# Fitting an antibody to a Bacillus helix-turn-helix protein

The target is a helix-turn-helix transcriptional regulator from Bacillus, possibly just one domain of it. The binder is an antibody Fv.

Target sequence: MKLTVKPRLGAVLSKLDWSQSELSRRSGVPQPSLSRFDSVERHYDWHVAAILKATGATYEELFEVKETEEDAE

Starting design: VH: EVQLVESGGGLVQPGGSLRLSCVASGFTFRKALMNWVRQAPGKGLEWLSYIDGIHGWAYYADSVKGRFTISRDNAKNSMYLQMNSLRAEDTAVYYCVRVEDLVDEDGDIVEDVSWGQGTLVTVSS VL: DIVMTQSPLSLPVTPGEPASISCRSSQSLLNYVENYVDWYLQKPGQSPQLLIYLASKRASGVPDRFSGSGSGTDFTLKISRVEAEDVGVYYCMQAVDAYTFGQGTRLEIK

Modelled complex:
């Protein structure tokens, strides 16, 4: 069993029709950090918490989580 | 080794246009926040614009908003700056700047920043 | 817009002595527990290089004689013992709302 996790901030912002600057104002997360959010595999916990609180999104809306089989038998 | 090579600078008249290029190598281009920063002769640094590699979200300093357009082509490891309606105060060395969050050997997030050597733009009648 | 104001603008230093450079922002750069201030050095004839990020973290390869401190609106870069290779222009930069540099501090050996 293998978990893959992909950040989806772009999708969250698109659904809300918010800019990254709007999210930065609402969440307190710096705009450059939001611009890089979907390109990194590590995130500060407080960035994630602040984004979830400001957007009302769930973790599963902000992160695409997939469970895959490494070996199919 | 990270390399950033700017090109396209030169002499242009006021009201003219130029397109700068930055060709990148030695890192995963799409993961980097790519920036343009300029420095007028004898003056300080001025940030102009950045663009992310995943969504192409672009931001601009007020001094260039509406006149300059940043873009990137991830397939070519290249970033561009289209400069229109140029003014004498746009005379500067223009730097390509990479900003990337990396993970060190201890698993900590670290910031890594690389600058090109710059390309000179002279706006003069 | 966030304005970054440095002082002094010119800093002559005797080799081996400490140096201190101030940077003040027009609004707080403290977000939660982190201060989003970077410091850069531009040596003569070179492109700038990152020294400090998040107000106090040294970039890779930066000697430990460089340290950053401060919180909110007031930030300081310190060099414990200035060496000849430290000559250049030092810039602070805010990293909260896009990027904005301070006007620079020229450090010179006297």
């Amino acid at each position: 069993m293998k978990l893959t996790v992909k950040p989806r901030l772009g999708a969250v912002l698109s659904k809300l029709d918010w800019s990254q600057s709007e999210l930065s104002r609402r969440s307190g997360v710096p705009q450059p950090s939001l611009s890089r959010f979907d390109s990194v595999e590590r995130h500060y916990d407080w960035h994630v918490a602040a984004i979830l609180k400001a957007t009302g999104a769930t973790y599963e809306e902000l992160f695409e989580v997939k469970e895959t089989e490494e070996d199919a038998e | 080794e990270v390399q950033l090579v700017e090109s396209g600078g030169g002499l242009v008249q006021p009201g003219g246009s130029l397109r700068l290029s930055c060709v990148a190598s030695g890192f995963t281009f799409r993961k980097a926040l790519m920036n343009w920063v300029r420095q007028a002769p004898g003056k300080g640094l001025e940030w102009l614009s950045y663009i992310d590699g995943i969504h192409g979200w672009a931001y601009y300093a007020d001094s260039v908003k509406g006149r300059f357009t940043i873009s990137r082509d991830n397939a070519k490891n290249s970033m561009y700056l289209q400069m229109n309606s140029l003014r004498a105060e746009d005379t500067a060395v223009y730097y390509c700047v990479r900003v990337e969050d990396l993970v060190d050997e201890d698993g900590d997030i670290v910031e890594d920043v690389s600058w090109g050597q710059g390309t000179l733009v002279t706006v003069s009648s | 817009d966030i304005v970054m104001t440095q002082s002094p603008l010119s800093l002559p230093v005797t080799p081996g002595e400490p140096a201190s450079i101030s940077c003040r922002s027009s609004q707080s750069l403290l977000n939660y527990v982190e201060n989003y201030v970077d410091w850069y050095l531009q040596k003569p004839g070179q492109s700038p290089q990152l020294l400090i990020y998040l107000a106090s973290k040294r970039a890779s390869g930066v000697p430990d004689r460089f340290s950053g401190s401060g919180s909110g609106t007031d930030f300081t870069l310190k060099i414990s013992r200035v060496e000849a290779e430290d000559v250049g222009v030092y810039y602070c930069m805010q990293a909260v709302d896009a990027y904005t540099f301070g006007q620079g501090t020229r450090l010179e050996i006297k």

The site includes the helical stretch from Gln31 to Ser39, the loop from Arg42 to Tyr44, and helical Trp46 and His47. Binder residues carry H: or L: for heavy or light chain and are numbered sequentially along each; target residues have no prefix.

Nothing here is measured in a lab: the structures are predicted, and a computed interface score decides each outcome. Each trial modifies the best design so far, called the reference, and is compared with it.

## 1. What do a smaller H:52 and a longer L:31 do?

H:D52S with L:N31R is predicted to strengthen binding. In CDR-H2, serine rests against Ser35 as aspartate did, while neighbouring H:Tyr50 gains a hydrogen bond to Ser35. In CDR-L1, arginine gives up asparagine's bond to the Gly28 backbone but lies along Gly28, Pro30 and Trp46. Elsewhere, H:Lys31 loses a backbone bond to Ser39 and L:Ala98 gains one to Gln31. Either change could be responsible, and both enter the reference.

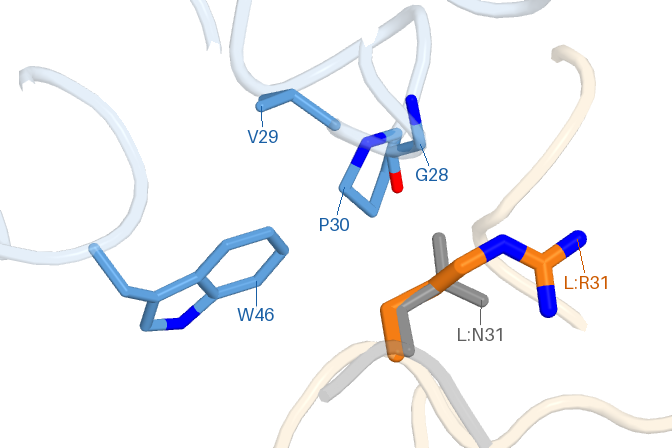
L:N31R beside Gly28, Val29, Pro30 and Trp46, with the old side chain gray, the new one orange and target residues blue. These views use one predicted model apiece and draw its polar contacts as dashes; a bond that most other predictions lack is treated as absent in the text.

## 2. What happens when H:Ile54 is shortened?

H:I54V leaves predicted binding about the same. Isoleucine in this CDR-H2 position touches Ser39, and valine touches both Asp38 and Ser39, although L:Tyr99 loses its hydrogen bond to Arg36. Either branched side chain seems adequate, and isoleucine stays.

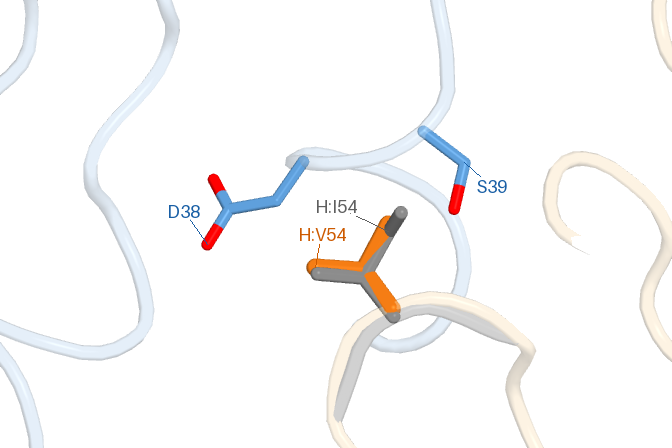
H:I54V with Asp38 and Ser39.

## 3. How do different rings fare at L:32 and L:99?

L:Y32W with L:Y99H is inferior by the score. In CDR-L1, tryptophan sits against Trp46 just as tyrosine does. In CDR-L3, histidine keeps tyrosine's contact with Pro32 but loses the hydrogen bond to Arg36, perhaps because it is shorter. This trial alone cannot separate the two changes, and neither is kept.

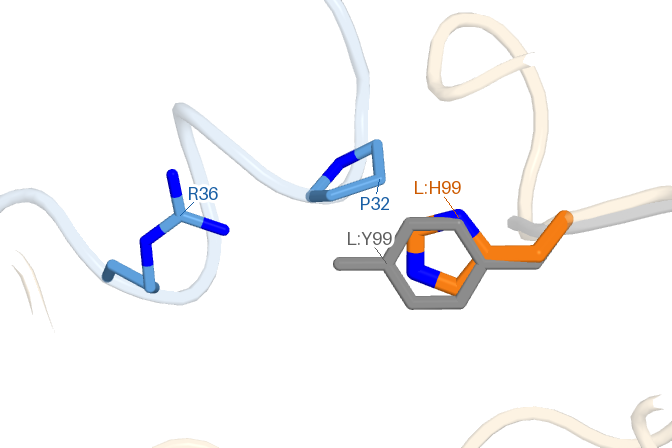
L:Y99H with Pro32 and Arg36.

## 4. What does a hydroxyl do at L:95?

L:A95S makes no appreciable difference to the score. Alanine in this CDR-L3 position only grazes Pro30 and Pro32, and so does serine. The added hydroxyl finds no partner on the target, and the reference stands.

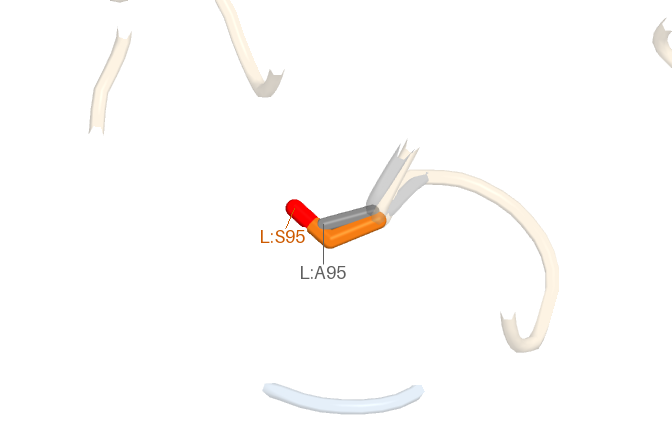
Close-up of L:A95S, with no target residue near enough to draw.

## 5. What follows from phenylalanine at H:50 and proline at L:97?

H:Y50F with L:D97P is predicted to impair binding severely. The variant cannot be placed reliably on the target, so its contacts are unknown. Phenylalanine lacks the hydroxyl through which H:Tyr50 bonds to Gln31 and Ser35. L:Asp97 only brushes Gln31, but proline could distort CDR-L3, whose backbone also bonds to that residue. Both explanations are plausible, and both changes are dropped.

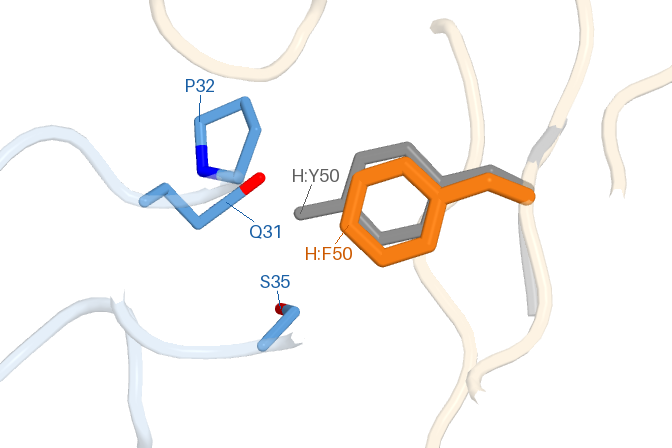
H:Y50F laid onto the reference's pose, with Gln31, Pro32 and Ser35.

## 6. How does the site take tryptophan at L:34 and threonine at L:96?

Together, L:E34W and L:V96T are predicted to weaken binding. Tryptophan in CDR-L1 settles against Tyr44 and Trp46, which glutamate hardly reaches, and threonine preserves valine's backbone-to-backbone bond with Gln31. L:Tyr99 loses its bond to Arg36, but that also happens in trial 2 at no evident cost. The contacts leave the decline unexplained, and the pair is discarded.

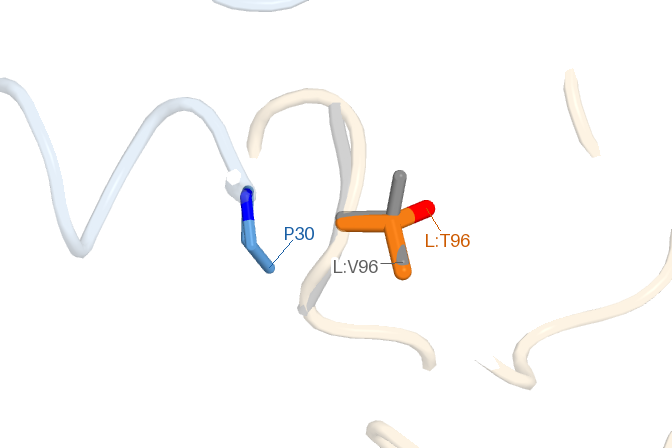
L:V96T with Pro30.

## 7. What if H:Val99 becomes polar?

H:V99T is predicted to improve binding. Valine in CDR-H3 simply leans on Arg36, whereas threonine hydrogen-bonds to it through both side chain and backbone. H:Lys31 also recovers its bond to Ser39. The gain comes despite the loss of H:Asp101's salt bridge with Arg36 and L:Arg31's contact with Pro30. Threonine probably suits this spot because it keeps valine's shape while offering arginine an oxygen. This variant becomes the reference.

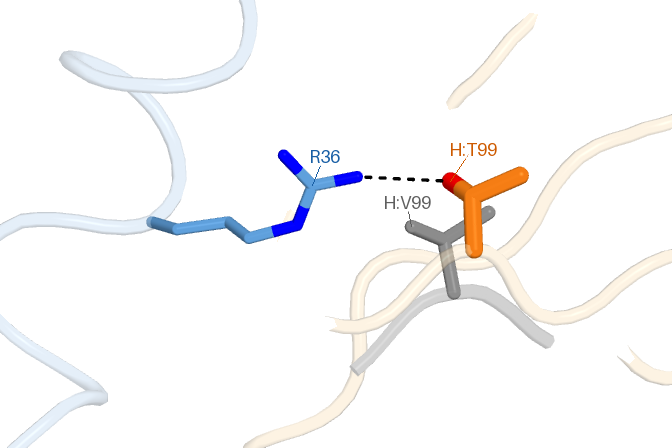
H:V99T with Arg36.

## 8. What do charges do at H:33 and L:95?

H:L33R with L:A95E is far inferior by the score. Leucine in CDR-H1 lies against Arg36. Its replacement bonds to Ser35 and the Pro32 backbone, but brings a positive charge close to Arg36, and the bonds from H:Tyr50 to Ser35 and from the H:Thr99 side chain to Arg36 disappear. Glutamate, like alanine, scarcely meets the target. Repulsion is a likely cause, though glutamate may contribute. Neither change is retained.

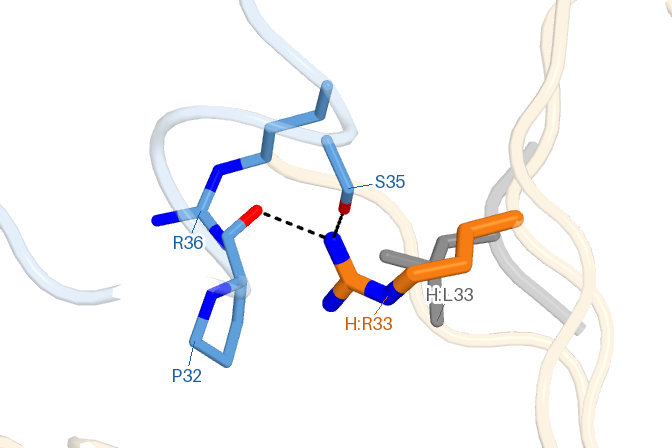
H:L33R with Pro32, Ser35 and Arg36.

## 9. What comes of arginine at H:59 and valine at H:109?

H:Y59R plus H:I109V is predicted to weaken binding greatly. In CDR-H2, arginine trades tyrosine's hydrogen bond to Gln20 for bonds to Ser21 and Gln31. In CDR-H3, isoleucine spans Arg42, His43 and Tyr44, while valine only skims Tyr44. Uncovering that loop may be costly, as may the new charge. H:Asp101's salt bridge returns without rescuing the variant, so the reference holds.

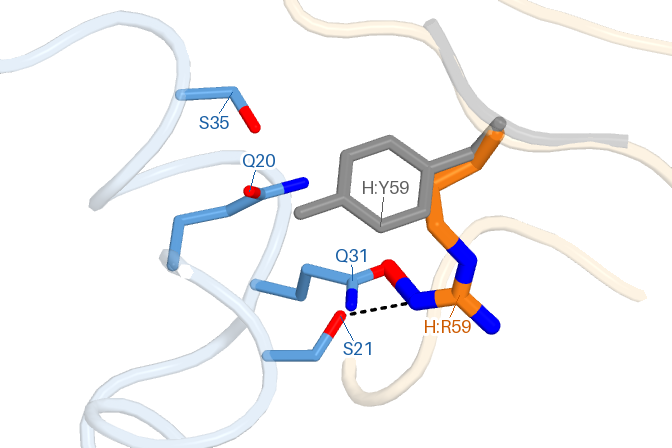
H:Y59R with Gln20, Ser21, Gln31 and Ser35.

## 10. How do histidine at H:50 and leucine at H:109 compare?

H:Y50H with H:I109L is predicted to impair binding. Leucine covers the same loop as isoleucine and adds a backbone bond to Tyr44. Histidine keeps the bond to Gln31 but loses tyrosine's hold on Pro32 and Ser35, and H:Tyr59 parts from Gln20. The losses point toward histidine, without isolating it. Both changes are set aside.

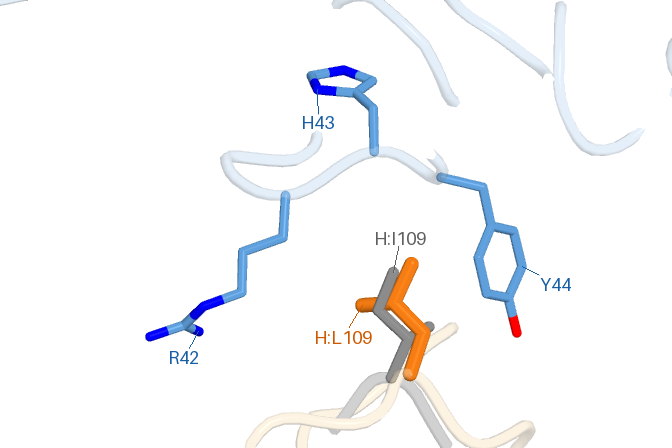
H:I109L with Arg42, His43 and Tyr44.

## 11. What does tryptophan at L:32 do alone?

L:Y32W scores about level with the reference and is not adopted. Either ring rests on Trp46, so the larger one apparently adds little. This suggests that L:Y99H drives the decline in trial 3, although the reference has since acquired H:Thr99.

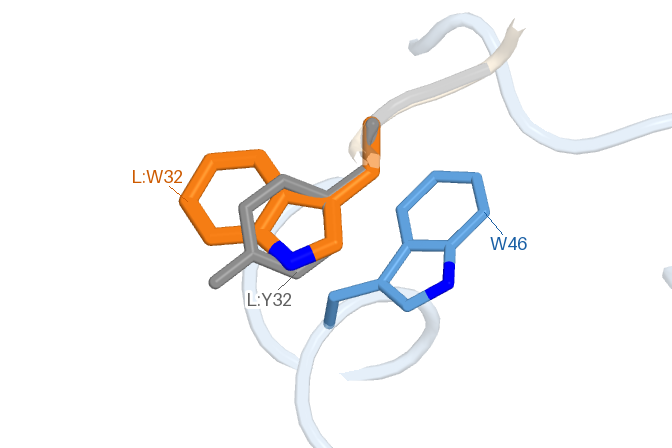
L:Y32W with Trp46.

## 12. What if the ring and the charge trade places in CDR-L1?

L:R31Y with L:Y32K is inferior by the score, and by a wide margin. Tyrosine keeps arginine's contacts with Gly28 and Trp46 and adds a bond to the Ser27 backbone, while lysine still touches Trp46. These contacts do not account for the drop. Possibly Trp46 prefers a flat ring at L:32 to a flexible, charged chain. The reference is unchanged.

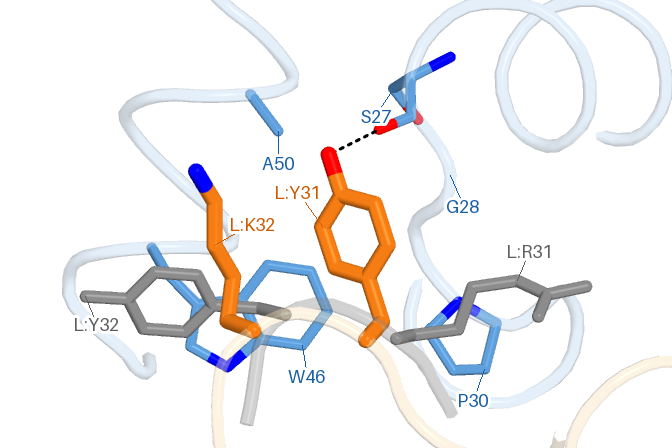
L:R31Y and L:Y32K with Ser27, Gly28, Pro30, Trp46 and Ala50.

## 13. What about a larger H:54 and a smaller L:36?

H:I54Y with L:Y36V is predicted to weaken binding sharply, and yields no trustworthy model of the complex. L:Tyr36 in CDR-L1 normally lies against Pro30 and Trp46 and hydrogen-bonds to His47. Valine has neither its reach nor its hydroxyl. Tyrosine at H:54 might also crowd Ser39. The effects cannot be separated, and neither change goes forward.

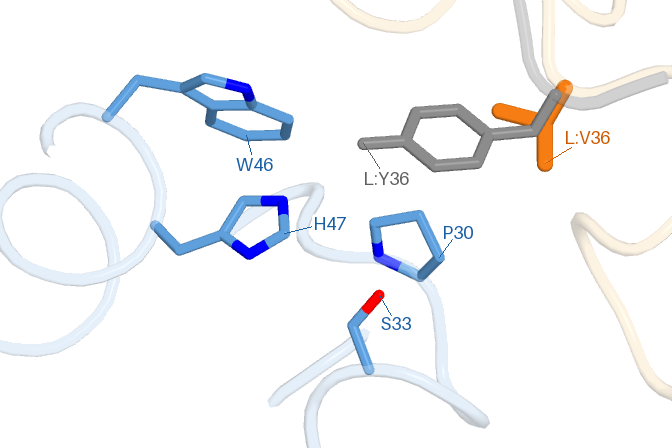
L:Y36V laid onto the reference's pose, with Pro30, Ser33, Trp46 and His47.

## 14. What happens without the ring at H:59?

H:Y59A has little effect on predicted binding. Alanine loses the bond and contact with Gln20 and is only just within reach of Gln31, so tyrosine's interactions appear dispensable, though it stays in the reference. The drop in trial 9 therefore more likely reflects the added arginine or the shortened H:109 than the missing ring.

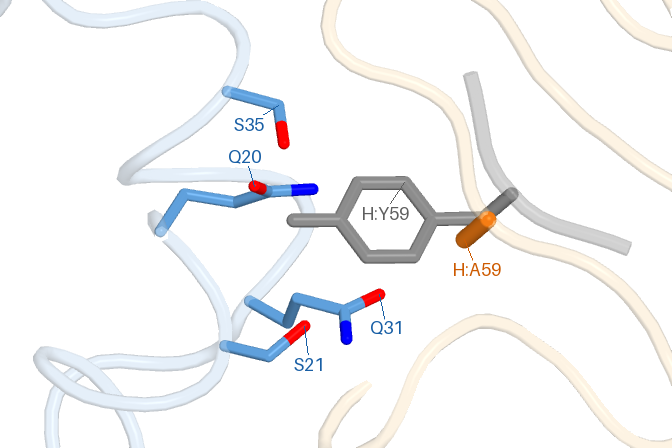
H:Y59A with Gln20, Ser21, Gln31 and Ser35.

## 15. How does serine at L:95 fare alongside H:Thr99?

L:A95S again leaves the score essentially where it was. Serine remains as marginal to Pro30 and Pro32 as alanine, suggesting that either small residue will do. Alanine is retained.

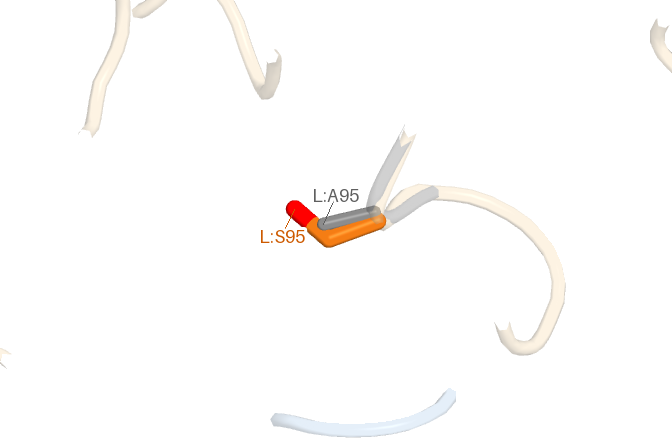
Close-up of L:A95S, with no target residue in drawing range.

## 16. What do small side chains do at H:50 and L:99?

H:Y50V with L:Y99A is predicted to impair binding heavily. Both tyrosines flank Pro32, and between them they bond to Gln31, Ser35 and Arg36. Neither replacement keeps a stable contact with the target, and H:Thr99 loses its backbone bond to Arg36. H:Leu33 picks up Pro32 and Ser35, apparently too little to compensate. The pair is rejected.

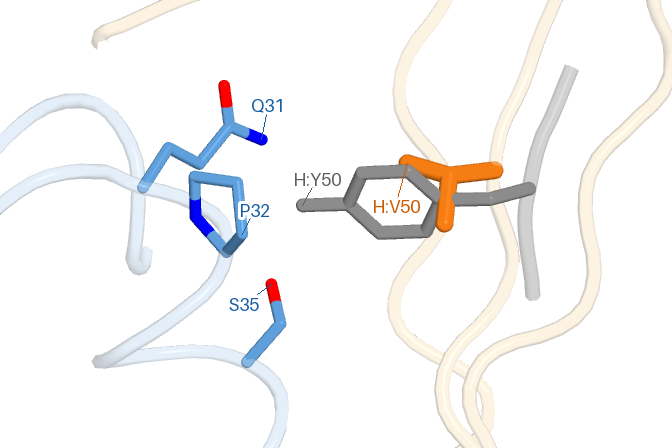
H:Y50V with Gln31, Pro32 and Ser35.

## Which design comes out best?

The design from trial 7, carrying H:D52S, H:V99T and L:N31R, is far superior to the start by the score. Its predicted interface is moderately confident.

Final design: VH: EVQLVESGGGLVQPGGSLRLSCVASGFTFRKALMNWVRQAPGKGLEWLSYISGIHGWAYYADSVKGRFTISRDNAKNSMYLQMNSLRAEDTAVYYCVRTEDLVDEDGDIVEDVSWGQGTLVTVSS VL: DIVMTQSPLSLPVTPGEPASISCRSSQSLLRYVENYVDWYLQKPGQSPQLLIYLASKRASGVPDRFSGSGSGTDFTLKISRVEAEDVGVYYCMQAVDAYTFGQGTRLEIK

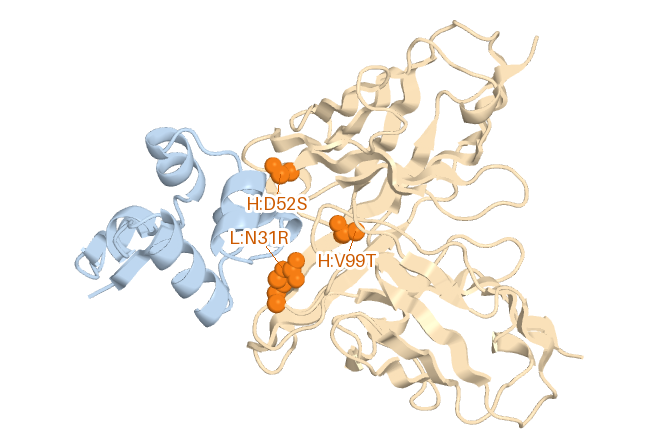
The final complex, with the target pale blue, the binder pale orange and side chains that differ from the start as orange spheres.

## What does this target want from a binder?

Around Gln31 to Arg36, the predictions favor uncharged side chains that both fit and hydrogen-bond. Threonine at H:99 is the only change to bring a gain alone. Tyrosines at H:50 and L:99 frame Pro32, and every variant replacing either fares worse, though always with a second change. Serine at H:52 and arginine at L:31 are favored as a pair.

On the flanks, the models support a ring at L:32 against Trp46, tyrosine at L:36 reaching His47, and a long aliphatic side chain at H:109 across Arg42 to Tyr44, all inferred partly from paired changes. H:His55 and H:Trp57 also contact the target but are untested. Valine at H:54, alanine at H:59 and serine at L:95 are tolerated.

The predictions caution against positive charge at H:33 beside Arg36, proline at L:97 and shrinking the central tyrosines. Nor do they reward new contacts as such: several variants gain a hydrogen bond or salt bridge and still fare worse.